# A nanobody against a Myroides sensor histidine kinase

The surface this nanobody covers is made mostly of β-strands and neighboring loops, with hydrophobic side chains set among polar and charged ones. It belongs to a sensor histidine kinase from Myroides, and the sequence shown may be a single domain of that protein.

Target: MIEDLLALQKNQWNTEFLLDYENTVDLEDLPALDKVNTYFIIREAIQNVNKYSQASICKVSFTKEKKNVVIKIKDNGVGFDEGSSRDGMGLHNMNERAIALHSELIIYSKKGMGTELMFKIKIK

Starting nanobody: EVQLQASGGGLVQAGGSLRLSCAASRSISSFLAIGWYRQAPGKQRELVASINYKGNTNYPDSVKGRFAISRDNAENTVYLQMNSLKPEDTAVYYCNTLDYSWRHFWGQGTQVTVSS

Structure prediction before any mutation:
Amino acid sequence: MIEDLLALQKNQWNTEFLLDYENTVDLEDLPALDKVNTYFIIREAIQNVNKYSQASICKVSFTKEKKNVVIKIKDNGVGFDEGSSRDGMGLHNMNERAIALHSELIIYSKKGMGTELMFKIKIK
Amino acid sequence: EVQLQASGGGLVQAGGSLRLSCAASRSISSFLAIGWYRQAPGKQRELVASINYKGNTNYPDSVKGRFAISRDNAENTVYLQMNSLKPEDTAVYYCNTLDYSWRHFWGQGTQVTVSS
Repeated sequence: MIEDLLALQKNQWNTEFLLDYENTVDLEDLPALDKVNTYFIIREAIQNVNKYSQASICKVSFTKEKKNVVIKIKDNGVGFDEGSSRDGMGLHNMNERAIALHSELIIYSKKGMGTELMFKIKIK
Repeated sequence: EVQLQASGGGLVQAGGSLRLSCAASRSISSFLAIGWYRQAPGKQRELVASINYKGNTNYPDSVKGRFAISRDNAENTVYLQMNSLKPEDTAVYYCNTLDYSWRHFWGQGTQVTVSS
């Protein structure tokens, strides 16, 4: 459960993790494999925030967009320039899981302005 | 809309100290996080200190141990204490607020010049 994952971060890091789960979002009917892939993308993204971002705040959000749920992991940390983030952040593993979700992993980052990781999950 | 005014910059010798202030036009307790950023000529703006709504602070390695962010909710003001200043700290310093909708609001900058 994502709430439990975020709770585990509080005692180990200076970053505050917030969960913003829009009340129209319902993931109960997702296949078990889709739930697992979603969980591990979020876990890897949170580990990257802890290891690299030096952020004071990180928000994990779930928003309904027609037949999709949009998941964003945003931080207010140091960020990086576009095109400089290739390795060491578990991007290969996260990309493989996004492909398994029939989705695309999108990362927006600007040095000094933090990082946003986004992907979508199709729902019925 | 949020109005932010940074002040307290100036010329200082290397090894010296400065304290920057940022006055806000509305309660600073209403923001998710408040930060100080700097931009040197020809460089990108970079984060130098952040404080979140719970009072937790974070700094990049380049200033950690030398800079300290704090806030005074009663005075509606955020501070940046800068110690052991180096010439590479020369920049325009800006304060920024981040609201709960993840919107950034920027103040006017204040120049800090560190001479060797």

Structures and binding effects alike are computed, and none is measured. Residues are numbered sequentially along each chain, without an antibody numbering scheme. Each trial edits the parent, meaning the best design so far. Residues belong to the binder unless marked as the target's.

## The CDRs against the strands and loops

Q: What does L32->R in CDR1 do?

A: It brings a large predicted loss. L32 rests against target L18 and I57, whereas the arginine variant has no reliable pose. A long, charged side chain probably suits this hydrophobic patch poorly.

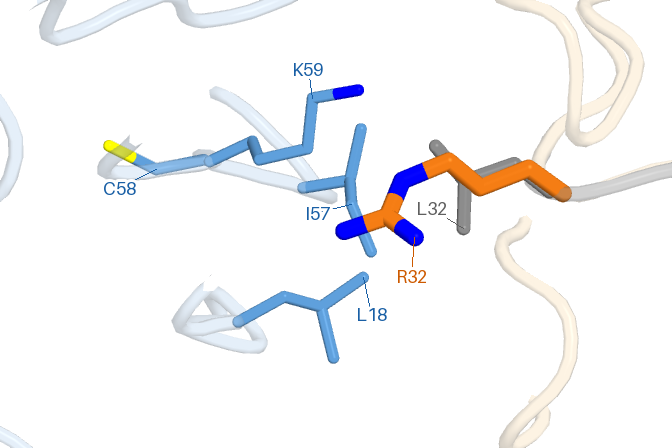
L32->R overlaid on the parent's pose near target L18 and I57, with the old side chain gray, the new one orange and target residues blue. Only one of the repeated predictions is pictured each time, with dashes for its possible hydrogen bonds; the text goes by what most predictions agree on, which may be fewer bonds.

Q: How does N58->L in CDR2 fare?

A: Computed binding goes down. N58 lies against target Q54 and A55 and hydrogen-bonds to the A55 backbone. Leucine is similar in size but cannot make that bond, which may be why its variant cannot be placed with confidence.

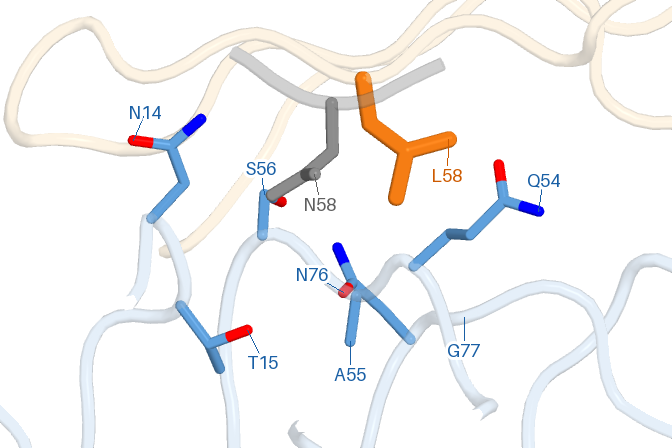
N58->L beside target Q54, A55 and S56.

Q: What follows from W102->N in CDR3?

A: The edit is computed to be unfavorable. The tryptophan spreads across target I57, K59, K74, D75 and N76. With asparagine the pose is uncertain, plausibly because a small amide cannot cover so broad a surface.

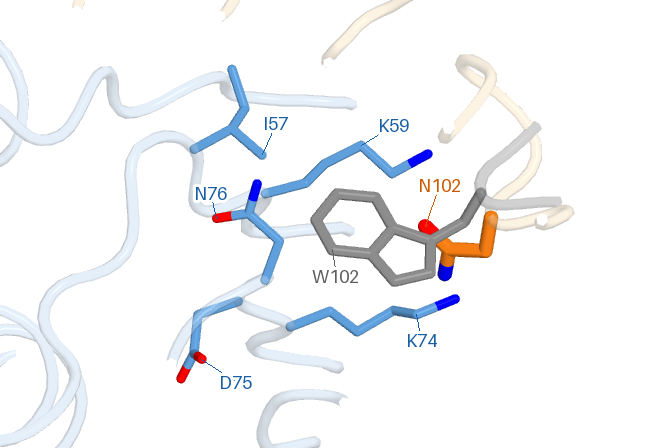
W102->N overlaid on the parent's pose, with target I57, K59 and K74.

Q: And A33->I in CDR1?

A: Predicted binding is much weaker. A33 only grazes target S56, I57 and N76, and the variant yields no dependable pose. The gap there may be too tight for a larger, branched side chain.

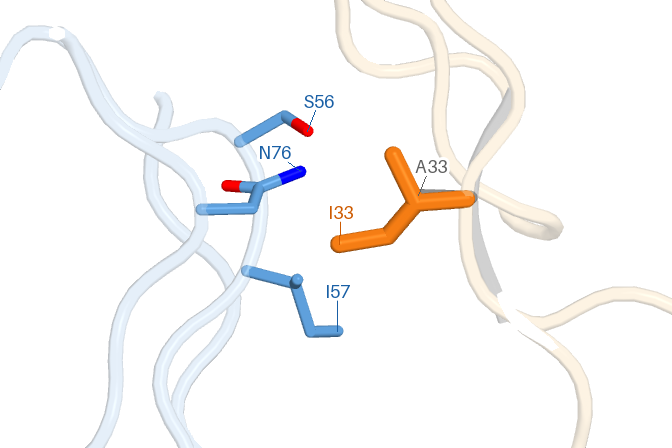
A33->I overlaid on the parent's pose near target S56, I57 and N76.

Q: What happens with N52->D in CDR2?

A: It is predicted to be very harmful. N52 contacts target S56 and I57 and hydrogen-bonds to the S56 backbone, while the aspartate variant has no trustworthy pose. Aspartate keeps the shape but loses the amide's donor group and puts a negative charge near target E16. Either could be responsible.

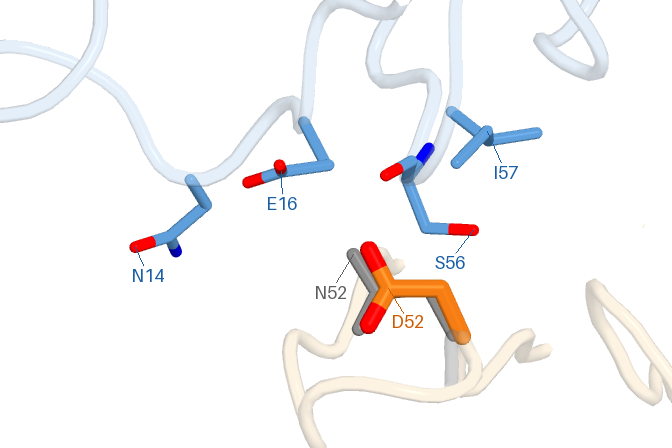
N52->D overlaid on the parent's pose, with target E16, S56 and I57.

## The CDR2 turn

Q: How does N56->G compare with the parent?

A: It gives a predicted gain and is carried forward. Both residues merely brush target N14 and S56, so contacts do not explain the result. Glycine may let the loop turn with less strain.

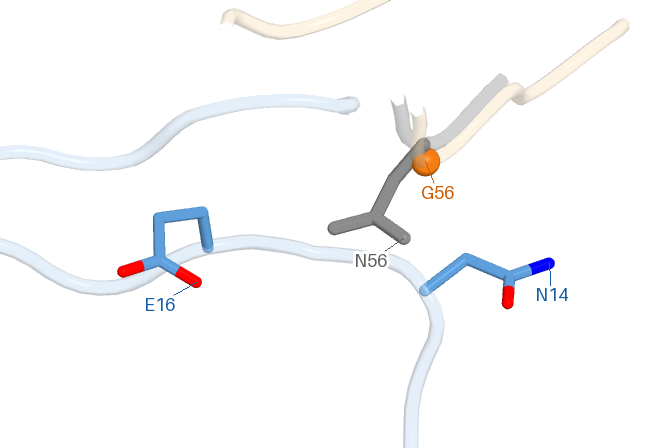
N56->G near target N14 and E16.

## CDR3

Q: What is the effect of L98->R?

A: Computed binding goes down sharply. L98 sits just within reach of target I57 and N76, and with arginine the complex is no longer confidently modelled. The space may not accept a longer, charged group, even though the leucine makes little contact.

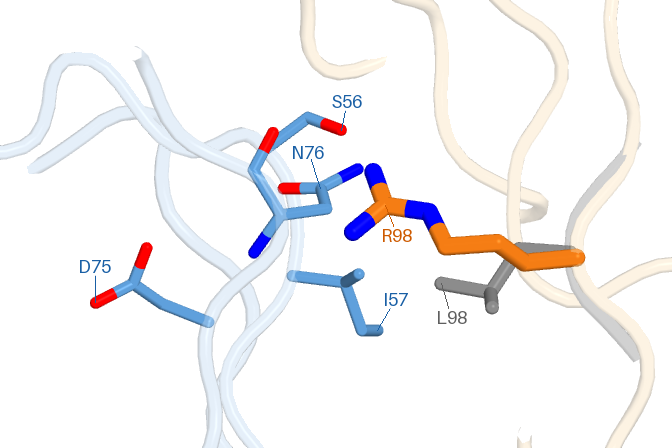
L98->R overlaid on the parent's pose near target I57, D75 and N76.

Q: What does W102->F do?

A: Predicted binding is weaker. Phenylalanine still covers target I57, K59, K74 and D75 but no longer reaches N76. The smaller ring seems to leave part of the patch unfilled.

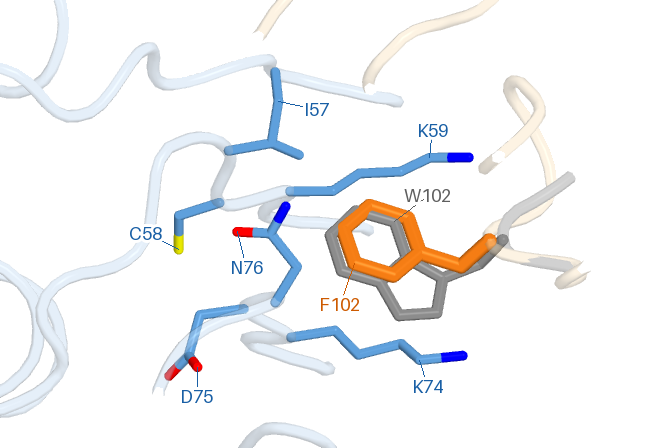
W102->F against target I57, K59, K74, D75 and N76.

Q: How does H104->A turn out?

A: The result is a predicted loss. The histidine leans on target M113, whereas alanine keeps no consistent contact with the target. Framework Q44 picks up target K110, but this apparently does not make up for the missing ring.

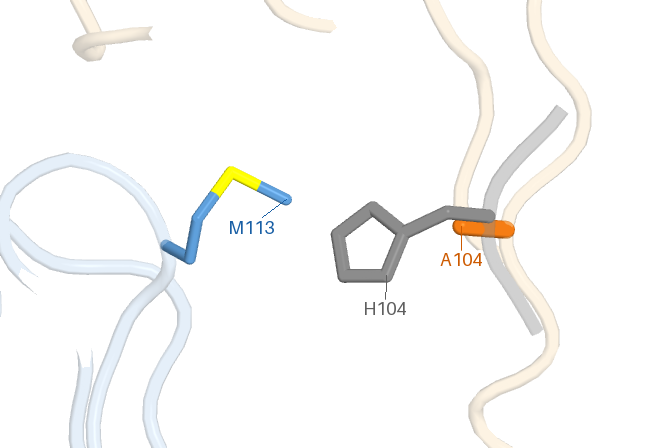
H104->A beside target M113.

Q: What does W102->N do now that the parent carries G56?

A: It is computed to be strongly unfavorable. The tryptophan's spread over target I57, K59 and K74 to N76 again gives way to an uncertain pose. This supports the inference that the site needs a broad side chain.

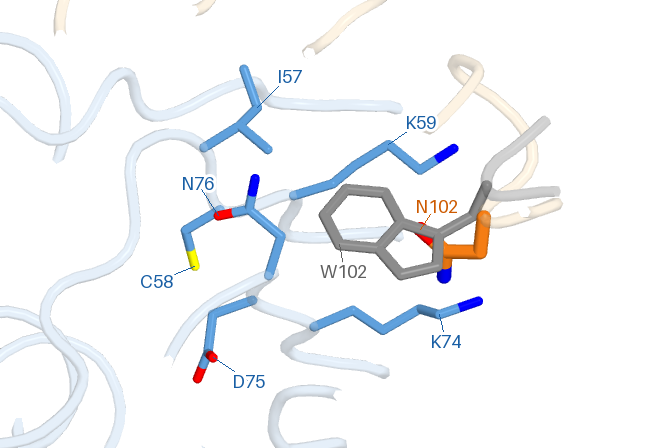
W102->N overlaid on the parent's pose, with target I57, K59 and K74 to N76.

## Around target S56 and I57

Q: What comes of L32->V in CDR1?

A: The edit is predicted to be helpful, and V32 joins G56 in the parent. Going into this trial, L32 touches only target L18, while valine reaches both L18 and I57. A33 also settles against target I57 and Y100 against target L18, though H104 loses target M113. A compact hydrophobic residue may let its neighbors sit closer, while still avoiding the charge that arginine brings.

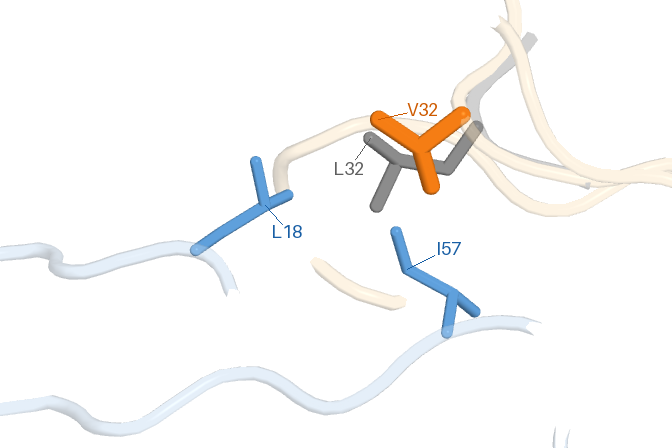
L32->V against target L18 and I57.

Q: What about S50->T in CDR2?

A: Computed binding goes up, so the parent now carries V32, T50 and G56. Serine hydrogen-bonds to target S56. Threonine keeps that bond, adds one to target N76 and packs against S56, perhaps because its methyl group fills space and steadies the hydroxyl. Elsewhere, H104 regains target M113 and framework D61 loses its hydrogen bond to target Q54.

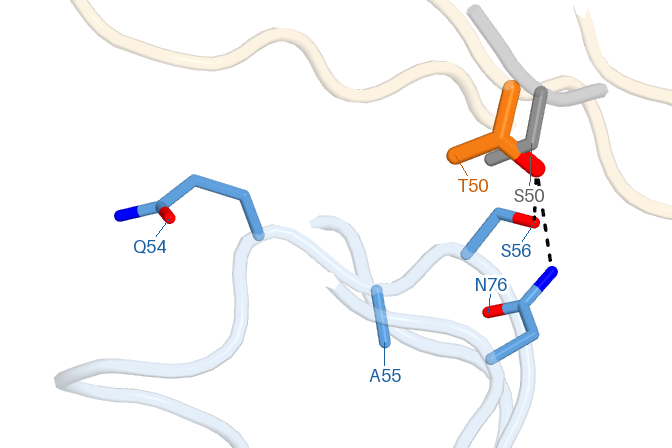
S50->T with target S56 and N76.

Q: How does W102->Y in CDR3 fare?

A: A large predicted loss follows. Tyrosine hydrogen-bonds to the target backbone at I57, K74 and N76, and both N52 and T57 gain hydrogen bonds to target N14. However, the tryptophan's packing against target C58 and N76 is lost. The contacts do not fully explain the size of the loss, but burying a hydroxyl here may cost more than its bonds return.

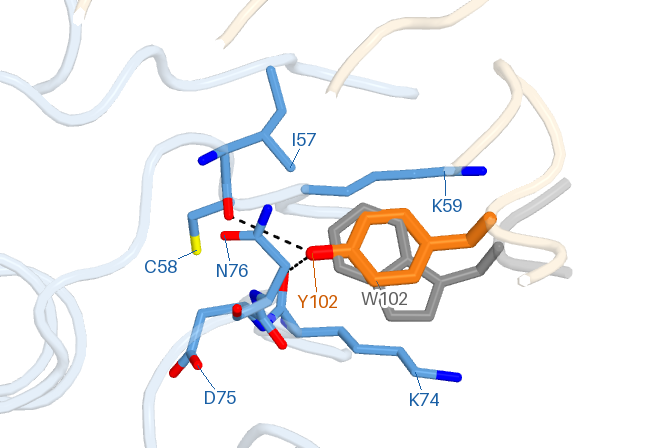
W102->Y among target I57, C58, K74 and N76.

## CDR2 and the aromatic side chains

Q: What is the outcome of G56->Y in CDR2?

A: It is predicted to be harmful. Where glycine hardly meets the target, tyrosine hydrogen-bonds to target N11 and lies against target N14, which N58 now touches too. Since glycine outperforms both asparagine and tyrosine, backbone freedom probably matters more here than added contacts.

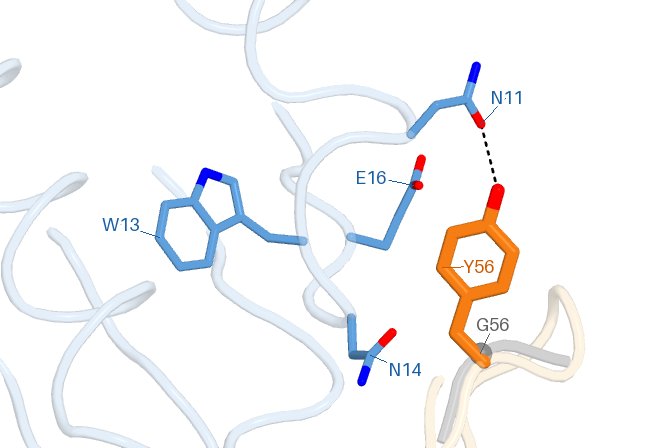
G56->Y near target N11 and N14.

Q: What does W102->F do in the parent with V32 and T50?

A: Predicted binding is about the same, and the parent keeps its tryptophan. Phenylalanine holds target I57, C58, K59, K74 and D75 and again misses N76. This time L98 packs against target N76, which may compensate. The cost of an edit can thus depend on the rest of the design.

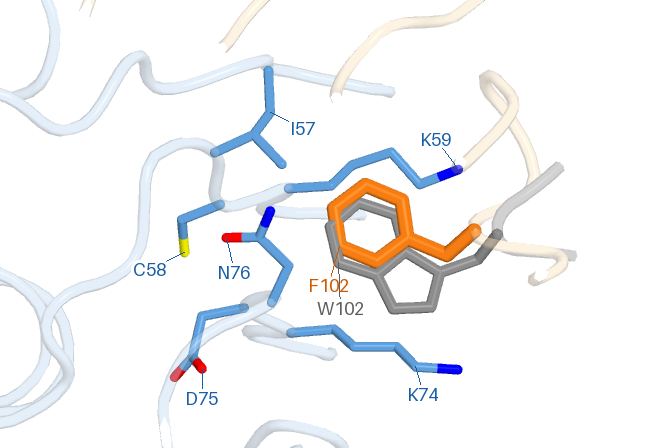
W102->F with target I57, C58, K59, K74, D75 and N76.

Q: What happens with I51->D in CDR2?

A: It is computed to be highly unfavorable. I51 makes only glancing contact with target S56, and the variant has no reliable pose. This position usually points into the nanobody's core, so a charge may disturb the support for CDR2.

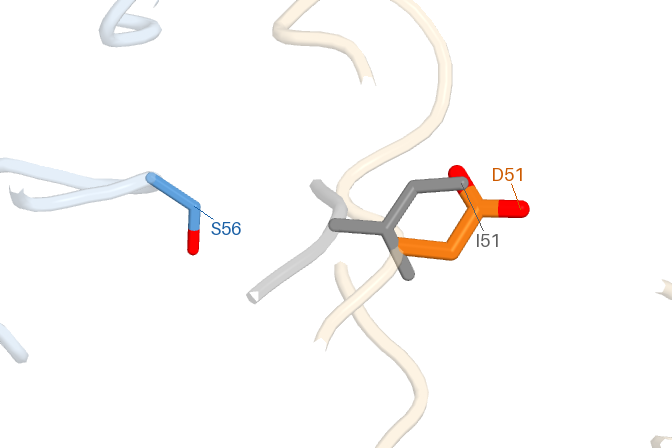
I51->D near target S56.

Q: How does Y53->E in CDR2 compare?

A: Predicted binding is far weaker. Y53 hydrogen-bonds to target E16 and covers target E16, L18 and I57, whereas the glutamate variant cannot be confidently placed. Glutamate gives up the ring and probably repels E16 as well.

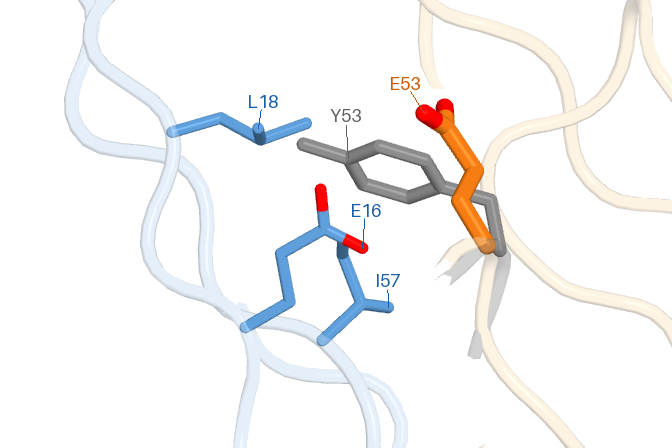
Y53->E beside target E16, L18 and I57.

## The whole interface

The best design overall is L32->V + S50->T + N56->G. Its predicted binding is much stronger than that of the starting nanobody, though the modelled interface is only moderately confident.

Final nanobody: EVQLQASGGGLVQAGGSLRLSCAASRSISSFVAIGWYRQAPGKQRELVATINYKGGTNYPDSVKGRFAISRDNAENTVYLQMNSLKPEDTAVYYCNTLDYSWRHFWGQGTQVTVSS

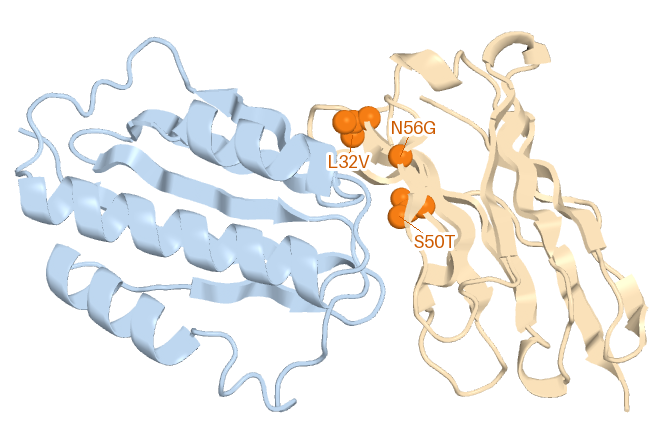
The whole final complex, with the target pale blue, the binder pale orange and the side chains that differ from the start as orange spheres.

The predictions favor hydrophobic cover centered on target I57: compact V32 and small A33, the ring of Y53, and a broad aromatic at 102. Tryptophan is the most dependable choice there, and phenylalanine matches it only in the later parent. H104 is worth keeping against target M113, where framework W106 also rests.

Along the target's Q54 to S56 loop and at its N76, the predictions favor neutral hydrogen-bonding side chains: T50, N52 and N58. Target E16 is met by the Y53 hydroxyl and by a salt bridge from K54, a position no trial edits. Position 56 does best as glycine, and I51 and L98 appear best left hydrophobic despite their slight contact.

The changes to avoid, by these predictions, are arginine at 32 or 98, acidic residues at 51 to 53, extra bulk at 33 or 56, leucine at 58, and asparagine or tyrosine at 102. Added hydrogen bonds alone do not guarantee a predicted gain on this surface.